# Reading a minibinder's interface with FliS, edit by edit

The starting design is a helical minibinder of 88 residues, set against FliS, a bacterial flagellar secretion chaperone. Every structure and outcome here is computed, and none has been confirmed by experiment.

Target sequence: MIYSEEKKMNYQKMQNNYLQNQVMSASPNKLIEMLLQAAIKNIKLAVIALEKEELSQAHQQFVKAQNILLELRVSLDREQGGAIAEDLDQLYGYMYEQLVSANVQKEAAPAETVVPLLSELLESWQTITQ

Starting binder: SNEEAMERLLDLLIDLLIGDEDTEEGKEEAKLTYEALYEKGKELYEEHPTEELKKIIEYIEENPDNDNPREVKELLREFQREIWRISQ

Predicted structure:
């Protein structure tokens, strides 16, 4: 009993230490990657919450994903990014509007259209920055 | 500016990492982050003995148990800003 609880705490502590160390050593490119992953996670959790009719939880999860997209959009360097930054701005805007629609209507379908777009963006980002 | 954008993204990531202040999960995440900050801060200080790292380490040694998400988030922001400064 006592040893089992201590081992469980050690596993949780090791997991959290790994995540904390990733943030503490995150380059700007890794930071964006982690935010894209967090957006996908929160959208999926919001959809699950909708299926369970946990509307307050769905709202909180959608707002987290919406805020990530807003900040990524605001952080774009339009002067140095040119046409690529313009395309990303439009893509972030579209995804944001879909998440707002899903959240307001409490419907999963608009949110489910965003997940593959974010996944493709994440893969492209990982390829360019590796 | 790019620095302002990166700080906003960092703030958002820290908020996602350390959850809601009102939850047991947020407090536990804060406590674990605080412990990791101390260990990492000491490790980095040995290589880069900056005044800011020293202040962070001394604060943690004087306040060894901290599960306050707001305080830990702010300390993590200070720590990450110092890491980025050292890397430049």
């Amino acid at each position: 009993m006592i040893y089992s609880e201590e081992k469980k705490m050690n596993y949780q502590k090791m997991q959290n230490n790994y995540l904390q160390n990733q943030v503490m050593s995150a380059s700007p490119n890794k930071l964006i990657e982690m935010l894209l992953q967090a957006a996908i996670k929160n959208i999926k959790l919001a959809v699950i919450a909708l299926e369970k009719e946990e509307l307050s939880q769905a709202h909180q999860q959608f707002v987290k994903a919406q805020n990530i997209l807003l900040e990524l959009r605001v952080s774009l360097d339009r002067e140095q990014g040119g046409a690529i930054a313009e395309d990303l701005d439009q893509l972030y805007g579209y995804m944001y509007e879909q998440l707002v629609s899903a959240n307001v209507q409490k419907e999963a379908a608009p949110a489910e259209t965003v997940v593959p777009l974010l996944s493709e963006l994440l893969e492209s980002w990982q390829t360019i920055t590796q | 500016s790019n620095e302002e954008a990166m700080e906003r993204l960092l703030d958002l990531l820290i908020d996602l990492l350390i959850g809601d202040e009102d939850t047991e999960e947020g407090k536990e995440e804060a406590k674990l982050t605080y412990e990791a900050l101390y260990e990492k801060g000491k490790e980095l200080y040995e290589e880069h003995p900056t005044e800011e790292l020293k202040k962070i380490i001394e604060y943690i040694e004087e306040n060894p148990d901290n599960d306050n998400p707001r305080e830990v988030k702010e300390l993590l922001r200070e720590f990450q800003r110092e890491i980025w400064r050292i890397s430049q």

The binder's first helix lays L9, L12, L13 and L16 across a largely hydrophobic surface that includes target L31, M34, L35 and I68, while binder R8 forms a salt bridge with target E71. From the second and fourth helices, binder A36, L37, K40, L76, F79 and I83 gather around target M24. Binder W84 hydrogen-bonds to the backbone of target A26, in a short loop.

Each design is made from the best one so far, called the template, and compared with it.

## The rim and the target's loop

Binder L32, on the second helix, rests against target K13 and N16. Is the L32M design a weaker or stronger partner for FliS?

Prediction: Apparently neither, and the template stays. Methionine keeps the contact with target N16 and loses the one with K13. This polar rim seems to have little preference between two hydrophobic side chains of similar size.

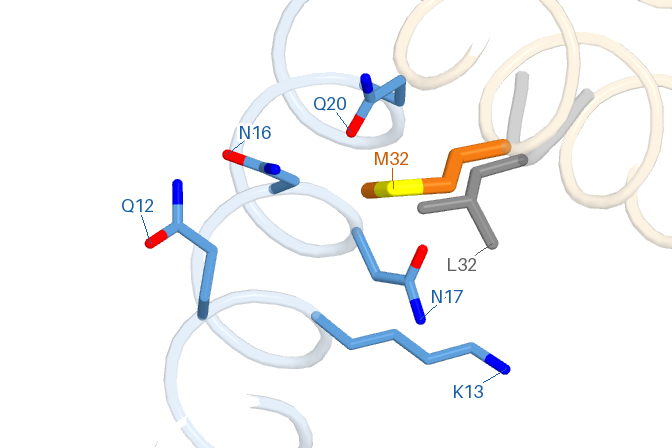
L32M beside target K13, N16 and Q20, with the old side chain gray, the new one orange and target residues blue. In every panel, a dashed line is a polar contact in that particular model; only those that persist from model to model count as bonds in the text.

Binder Q80, on the fourth helix, only grazes target V23, M24, S25 and A26. Does Q80Y loosen the binder's hold?

Prediction: Yes, the modelled hold is reduced, so glutamine remains. The design has no reliable placement on FliS. A rigid aromatic ring may be too bulky this close to the target's loop.

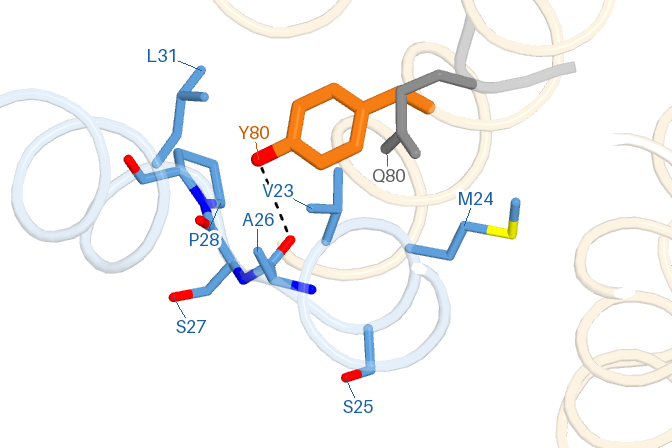
Q80Y near target V23, M24, S25 and A26.

## The hydrophobic face and its neighbors

Binder L9 sits among target L31, L35, E71 and S75. Would L9I be a step backward?

Prediction: Yes, binding is expected to worsen, and the edit is dropped. No trustworthy complex emerges. Isoleucine is the same size as leucine but branches nearer the backbone, so shape probably matters here as well as hydrophobicity.

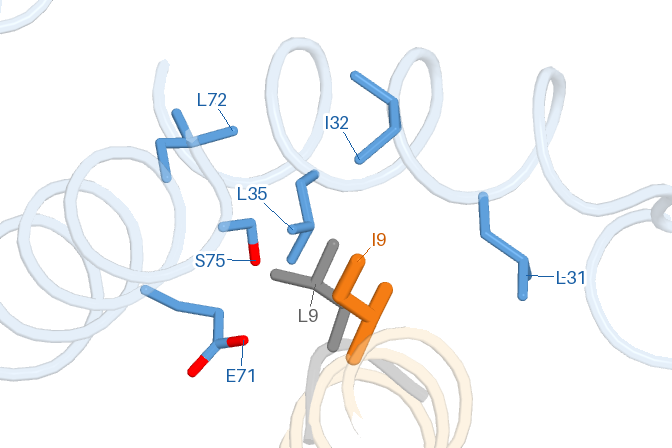
L9I among target L31, L35, E71 and S75.

On the second helix, binder E35 makes no lasting target contact and binder L37 touches target M24. Binder Q80 skims the target's loop. Would E35Y, L37I and Q80F together mature affinity?

Prediction: No, they erode computed affinity and are set aside. The binding geometry is uncertain, and no single edit can be blamed, although the result fits the idea that rings are awkward at binder position 80.

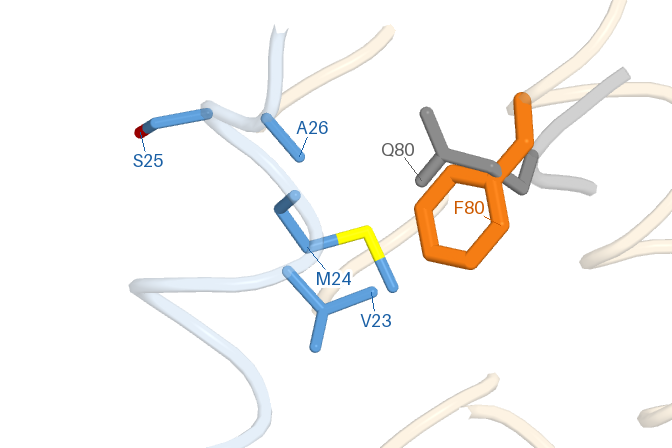
Q80F beside target V23, M24, S25 and A26.

Binder L16 leans on target K64 and I68, while binder W84 bonds to the backbone of target A26 and touches target L31. Do L16A and W84S make a weaker or stronger partner?

Prediction: Weaker, it appears, and neither edit is kept. The design finds no convincing way to sit. Both edits remove hydrophobic surface, and serine is probably too short to reach the loop backbone, but their costs cannot be separated here.

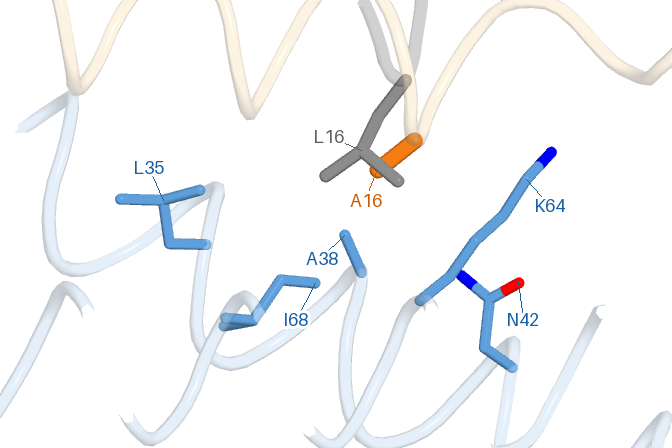
L16A near target L35, A38, K64 and I68.

Binder E35 has no regular partner on FliS. Does shortening it with E35D reduce the hold?

Prediction: No, the modelled hold is about the same, and the template is unchanged. Aspartate keeps the negative charge and likewise makes no steady contact, which probably explains the indifference.

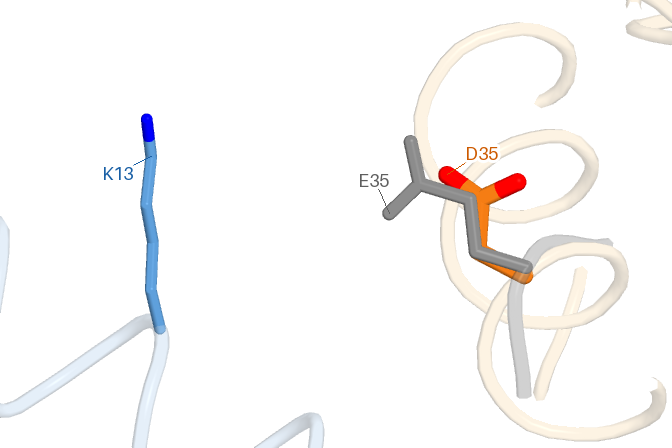
E35D with target K13.

Binder L13 nestles against target V23, L31, M34 and L35. Binder L32 meets target K13 and N16, and binder I83 touches target M24. Would combining L13M, L32E and I83F be a step backward?

Prediction: No, a large step forward in predicted binding, and all three edits enter the template. Binder M13 lies against target L31, M34 and L35, binder E32 hydrogen-bonds to target N16, and binder F83 rests on target S25. Flexible methionine may mold to the hydrophobic surface, glutamate may suit the polar rim, and the ring may cover more of the target beside the loop. The gain belongs to the three as a set.

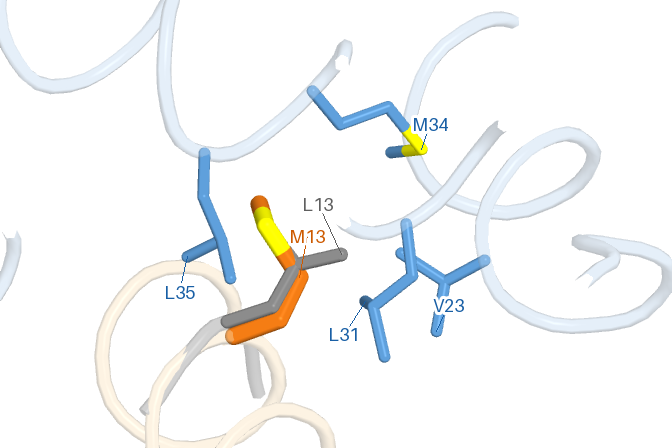
L13M against target V23, L31, M34 and L35.

Binder L12 contacts target L35, I68 and E71, and binder A36 sits against target M24. Would L12F with A36G count as affinity maturation?

Prediction: No, expected affinity falls sharply, and the pair is discarded. There is no dependable bound structure to inspect. Phenylalanine could crowd the target's helices, while glycine removes a contacting methyl group and tends to destabilize a helix. Either or both could be responsible.

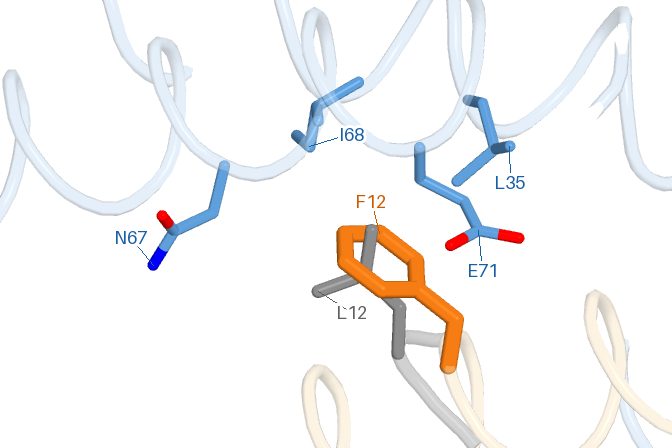
L12F beside target L35, N67, I68 and E71.

Binder L16 still lies against target K64 and I68. Does L16A alone make this template a weaker or stronger partner?

Prediction: Much weaker, it appears, so leucine stays. The binder's placement becomes uncertain, and this time one edit accounts for the loss. Alanine probably cannot reach target I68 or the hydrocarbon stem of K64, and offers little in exchange.

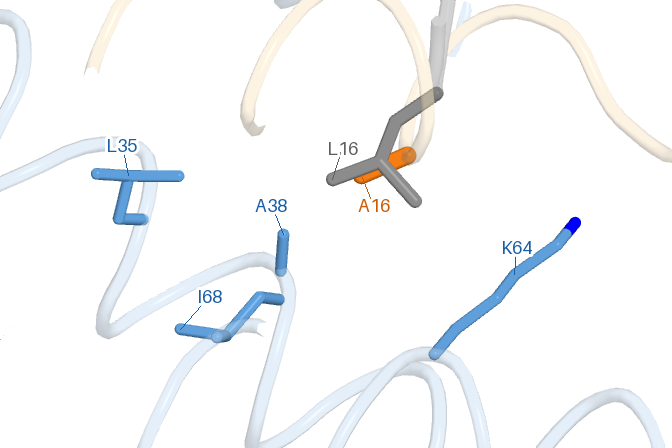
L16A with target L35, A38, K64 and I68.

Binder M6 touches target P28, and binder L9 is surrounded by target L31, L35, E71, L72 and S75. Binder W84 meets target P28 and L31 while bonding to the A26 backbone. Do M6L, L9I and W84M together loosen the hold?

Prediction: Yes, the computed hold is greatly reduced, and none carries forward. No clear binding mode is found. L9I was unfavorable alone in the starting design, and methionine cannot donate tryptophan's hydrogen bond, so both are plausible causes. The effect of M6L is unknown.

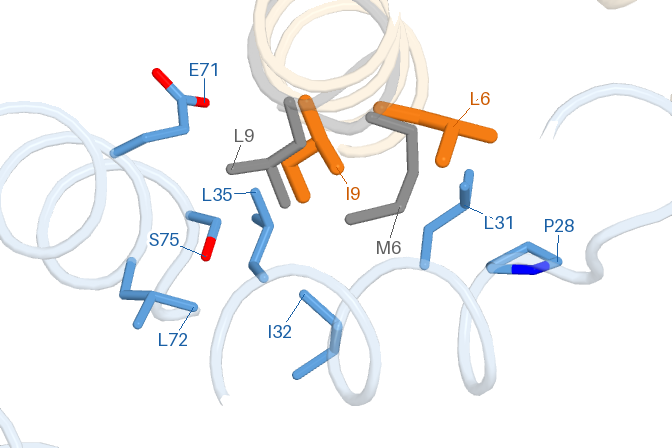
L9I and M6L near target P28, L31, I32, L35 and L72.

## Beside the loop and along the first helix

Binder F83 rests its ring on target S25. Would F83D set the binder back?

Prediction: Yes, predicted binding worsens, and phenylalanine is retained. Aspartate only brushes target M24 and S25, and binder L37 also loses its contact with target M24. A short, charged side chain probably covers this patch poorly and is costly to shield from water.

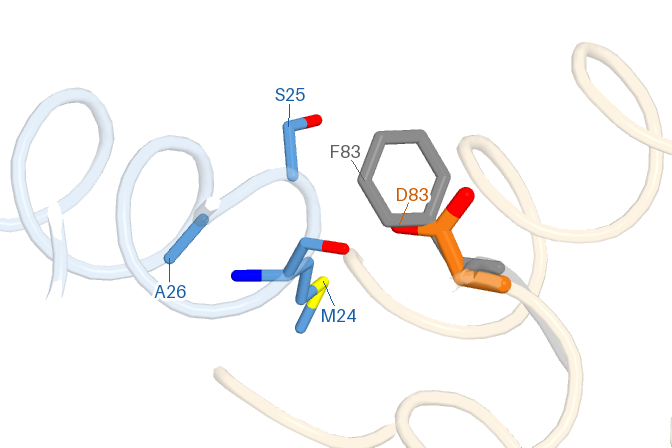
F83D beside target M24, S25 and A26.

Binder D11 belongs to the first helix but has no persistent contact with FliS. Would D11A be an affinity-maturing edit?

Prediction: Yes, it improves computed affinity and joins the template. Alanine has no persistent contact either, so the contacts do not explain the gain. One possibility is that alanine, which favors helices much more than aspartate does, steadies the helix carrying so much of the interface.

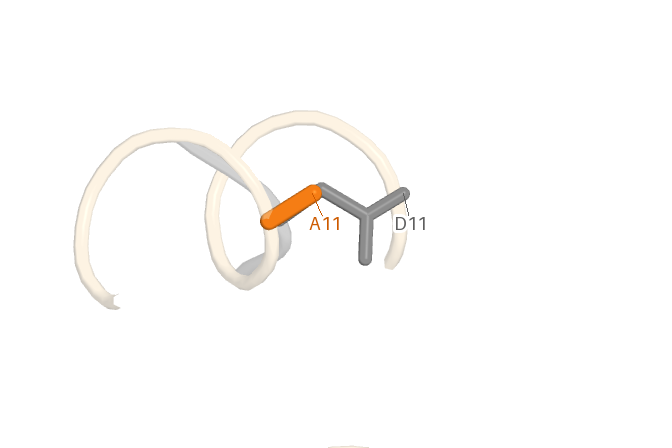
D11A on the binder, with no target residue close enough to be drawn.

Binder L16 continues to meet target K64 and I68. Is the L16E design, which puts a charge there, a weaker or stronger partner?

Prediction: Apparently neither, so the template keeps leucine. Glutamate finds different partners, touching target A38, forming a salt bridge with target K41 and hydrogen-bonding to target N42. Elsewhere, binder R8 gains packing against target E71, and binder L12 loses touch with target L35. The new polar interactions may roughly repay the lost hydrophobic ones.

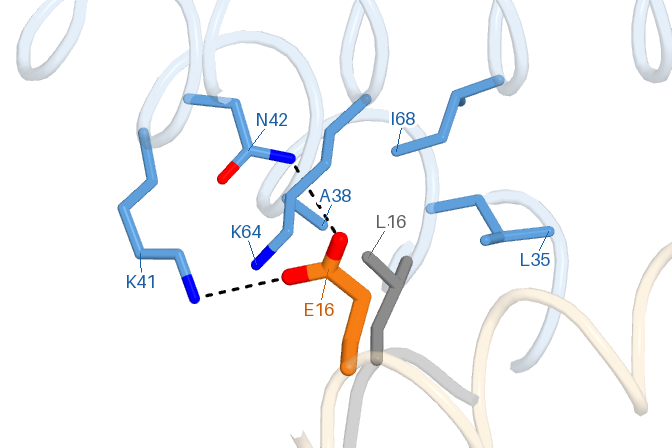
L16E among target A38, K41, N42, K64 and I68.

The same binder leucine, beside target K64 and I68, can also be exchanged for a ring. Does L16F reduce the hold?

Prediction: Yes, the modelled hold is far weaker, and the edit is rejected. Phenylalanine touches the same two target residues, so the contacts alone do not explain the loss. Its rigid bulk may fit badly in a space that accommodates the slimmer leucine and glutamate.

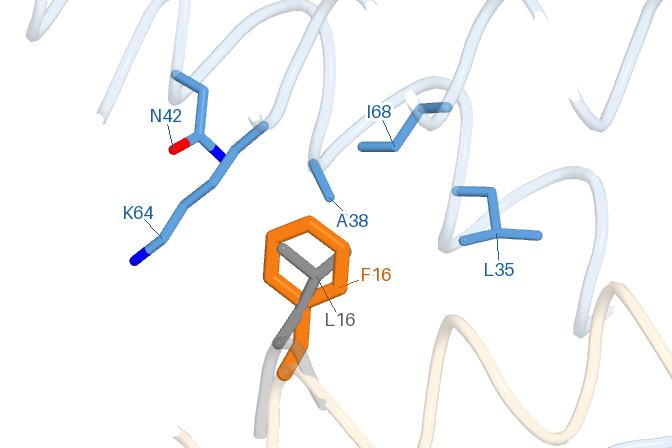
L16F near target A38, N42, K64 and I68.

## Around target V23 and M24

Binder K40, on the second helix, lies against target M24. Would K40I be a step backward?

Prediction: Yes, binding is expected to be far worse, and lysine stays. The complex can no longer be modelled with confidence. Lysine's long, flexible stem may reach the methionine while leaving its charge in water, an arrangement that shorter, branched isoleucine cannot copy.

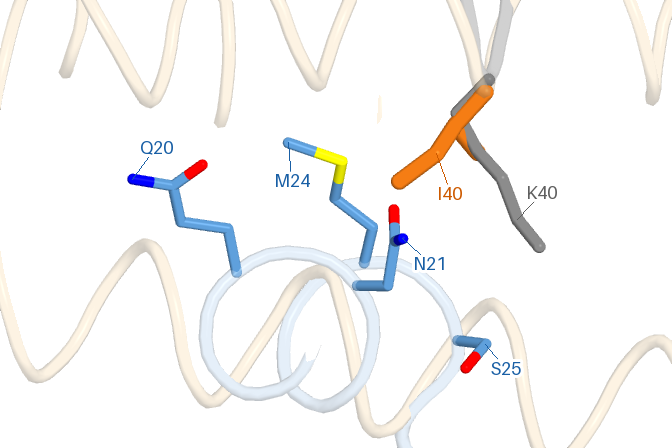
K40I laid onto the template's pose, near target Q20, N21, M24 and S25.

Binder F79 meets target M24 from the fourth helix. Would adding a hydroxyl with F79Y mature affinity?

Prediction: Yes, predicted affinity rises, and this design becomes the template. Tyrosine keeps the contact with target M24 and shows no new hydrogen bond to FliS, leaving the cause unclear. The hydroxyl may make an exposed ring edge more compatible with water.

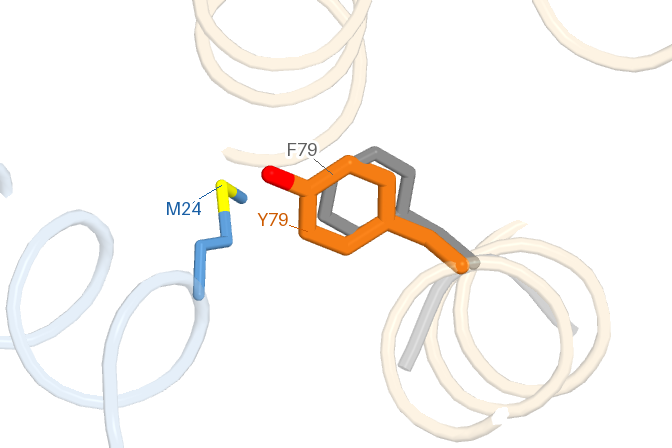
F79Y next to target M24.

Binder E7, on the first helix, has no stable target contact, while binder Q80 now hydrogen-bonds to the backbone of target A26. Do E7D and Q80V make a weaker or stronger partner?

Prediction: Stronger, it appears, and both edits are kept. Binder V80 gives up the hydrogen bond and settles against target V23, while binder D7 still has no steady partner. Binder M6 gains contact with target I32 and binder E29 hydrogen-bonds to target Q20, though binder M13 loses a contact it had picked up with target V23. Compact valine may fit where rings seemed too large, but its contribution is not isolated from that of E7D.

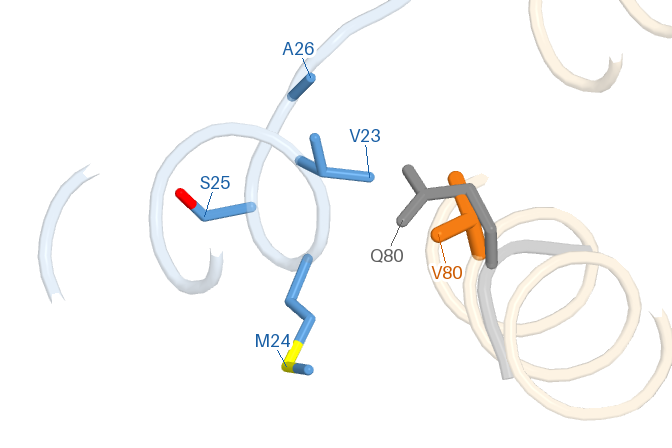
Q80V beside target V23, M24, S25 and A26.

## The whole interface

That last design is the best overall, with far better predicted binding than the start. It carries E7D, D11A, L13M, L32E, F79Y, Q80V and I83F.

Final binder: SNEEAMDRLLALMIDLLIGDEDTEEGKEEAKETYEALYEKGKELYEEHPTEELKKIIEYIEENPDNDNPREVKELLREYVREFWRISQ

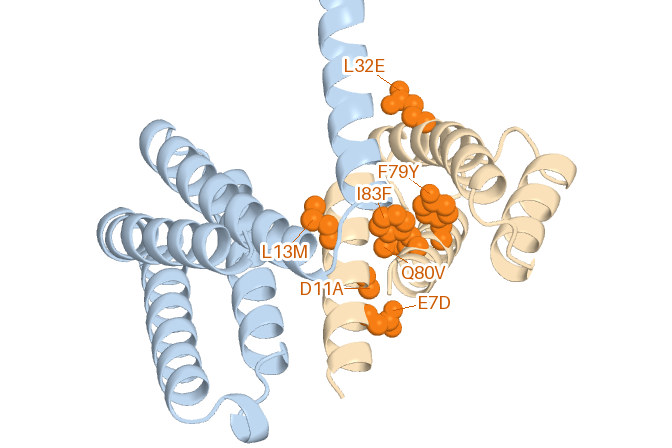
The final complex, with FliS pale blue, the binder pale orange and side chains that differ from the start as orange spheres.

The predictions favor a first helix that covers target L31, M34, L35 and I68 with aliphatic side chains: leucine at binder positions 9, 12 and 16, and methionine at 13, though that methionine was only tested alongside other edits. Position 16 also tolerates glutamate, which finds polar partners nearby. Away from the contacts, alanine is preferred to aspartate at position 11.

Around target M24, they favor a cradle of binder A36, K40, L76 and Y79. Toward the target's loop, the preferred binder has a compact valine at 80, an aromatic ring at 83 and a tryptophan at 84 that bonds to the backbone of target A26.

The predictions argue against isoleucine at binder positions 9 and 40, alanine or phenylalanine at 16, tyrosine at 80 and aspartate at 83. Enlarging binder L12, putting glycine at 36 and replacing W84 also look risky, though that evidence comes from combined edits. In these models, FliS favors side chains of suitable reach and shape over extra bulk or hydrophobicity alone.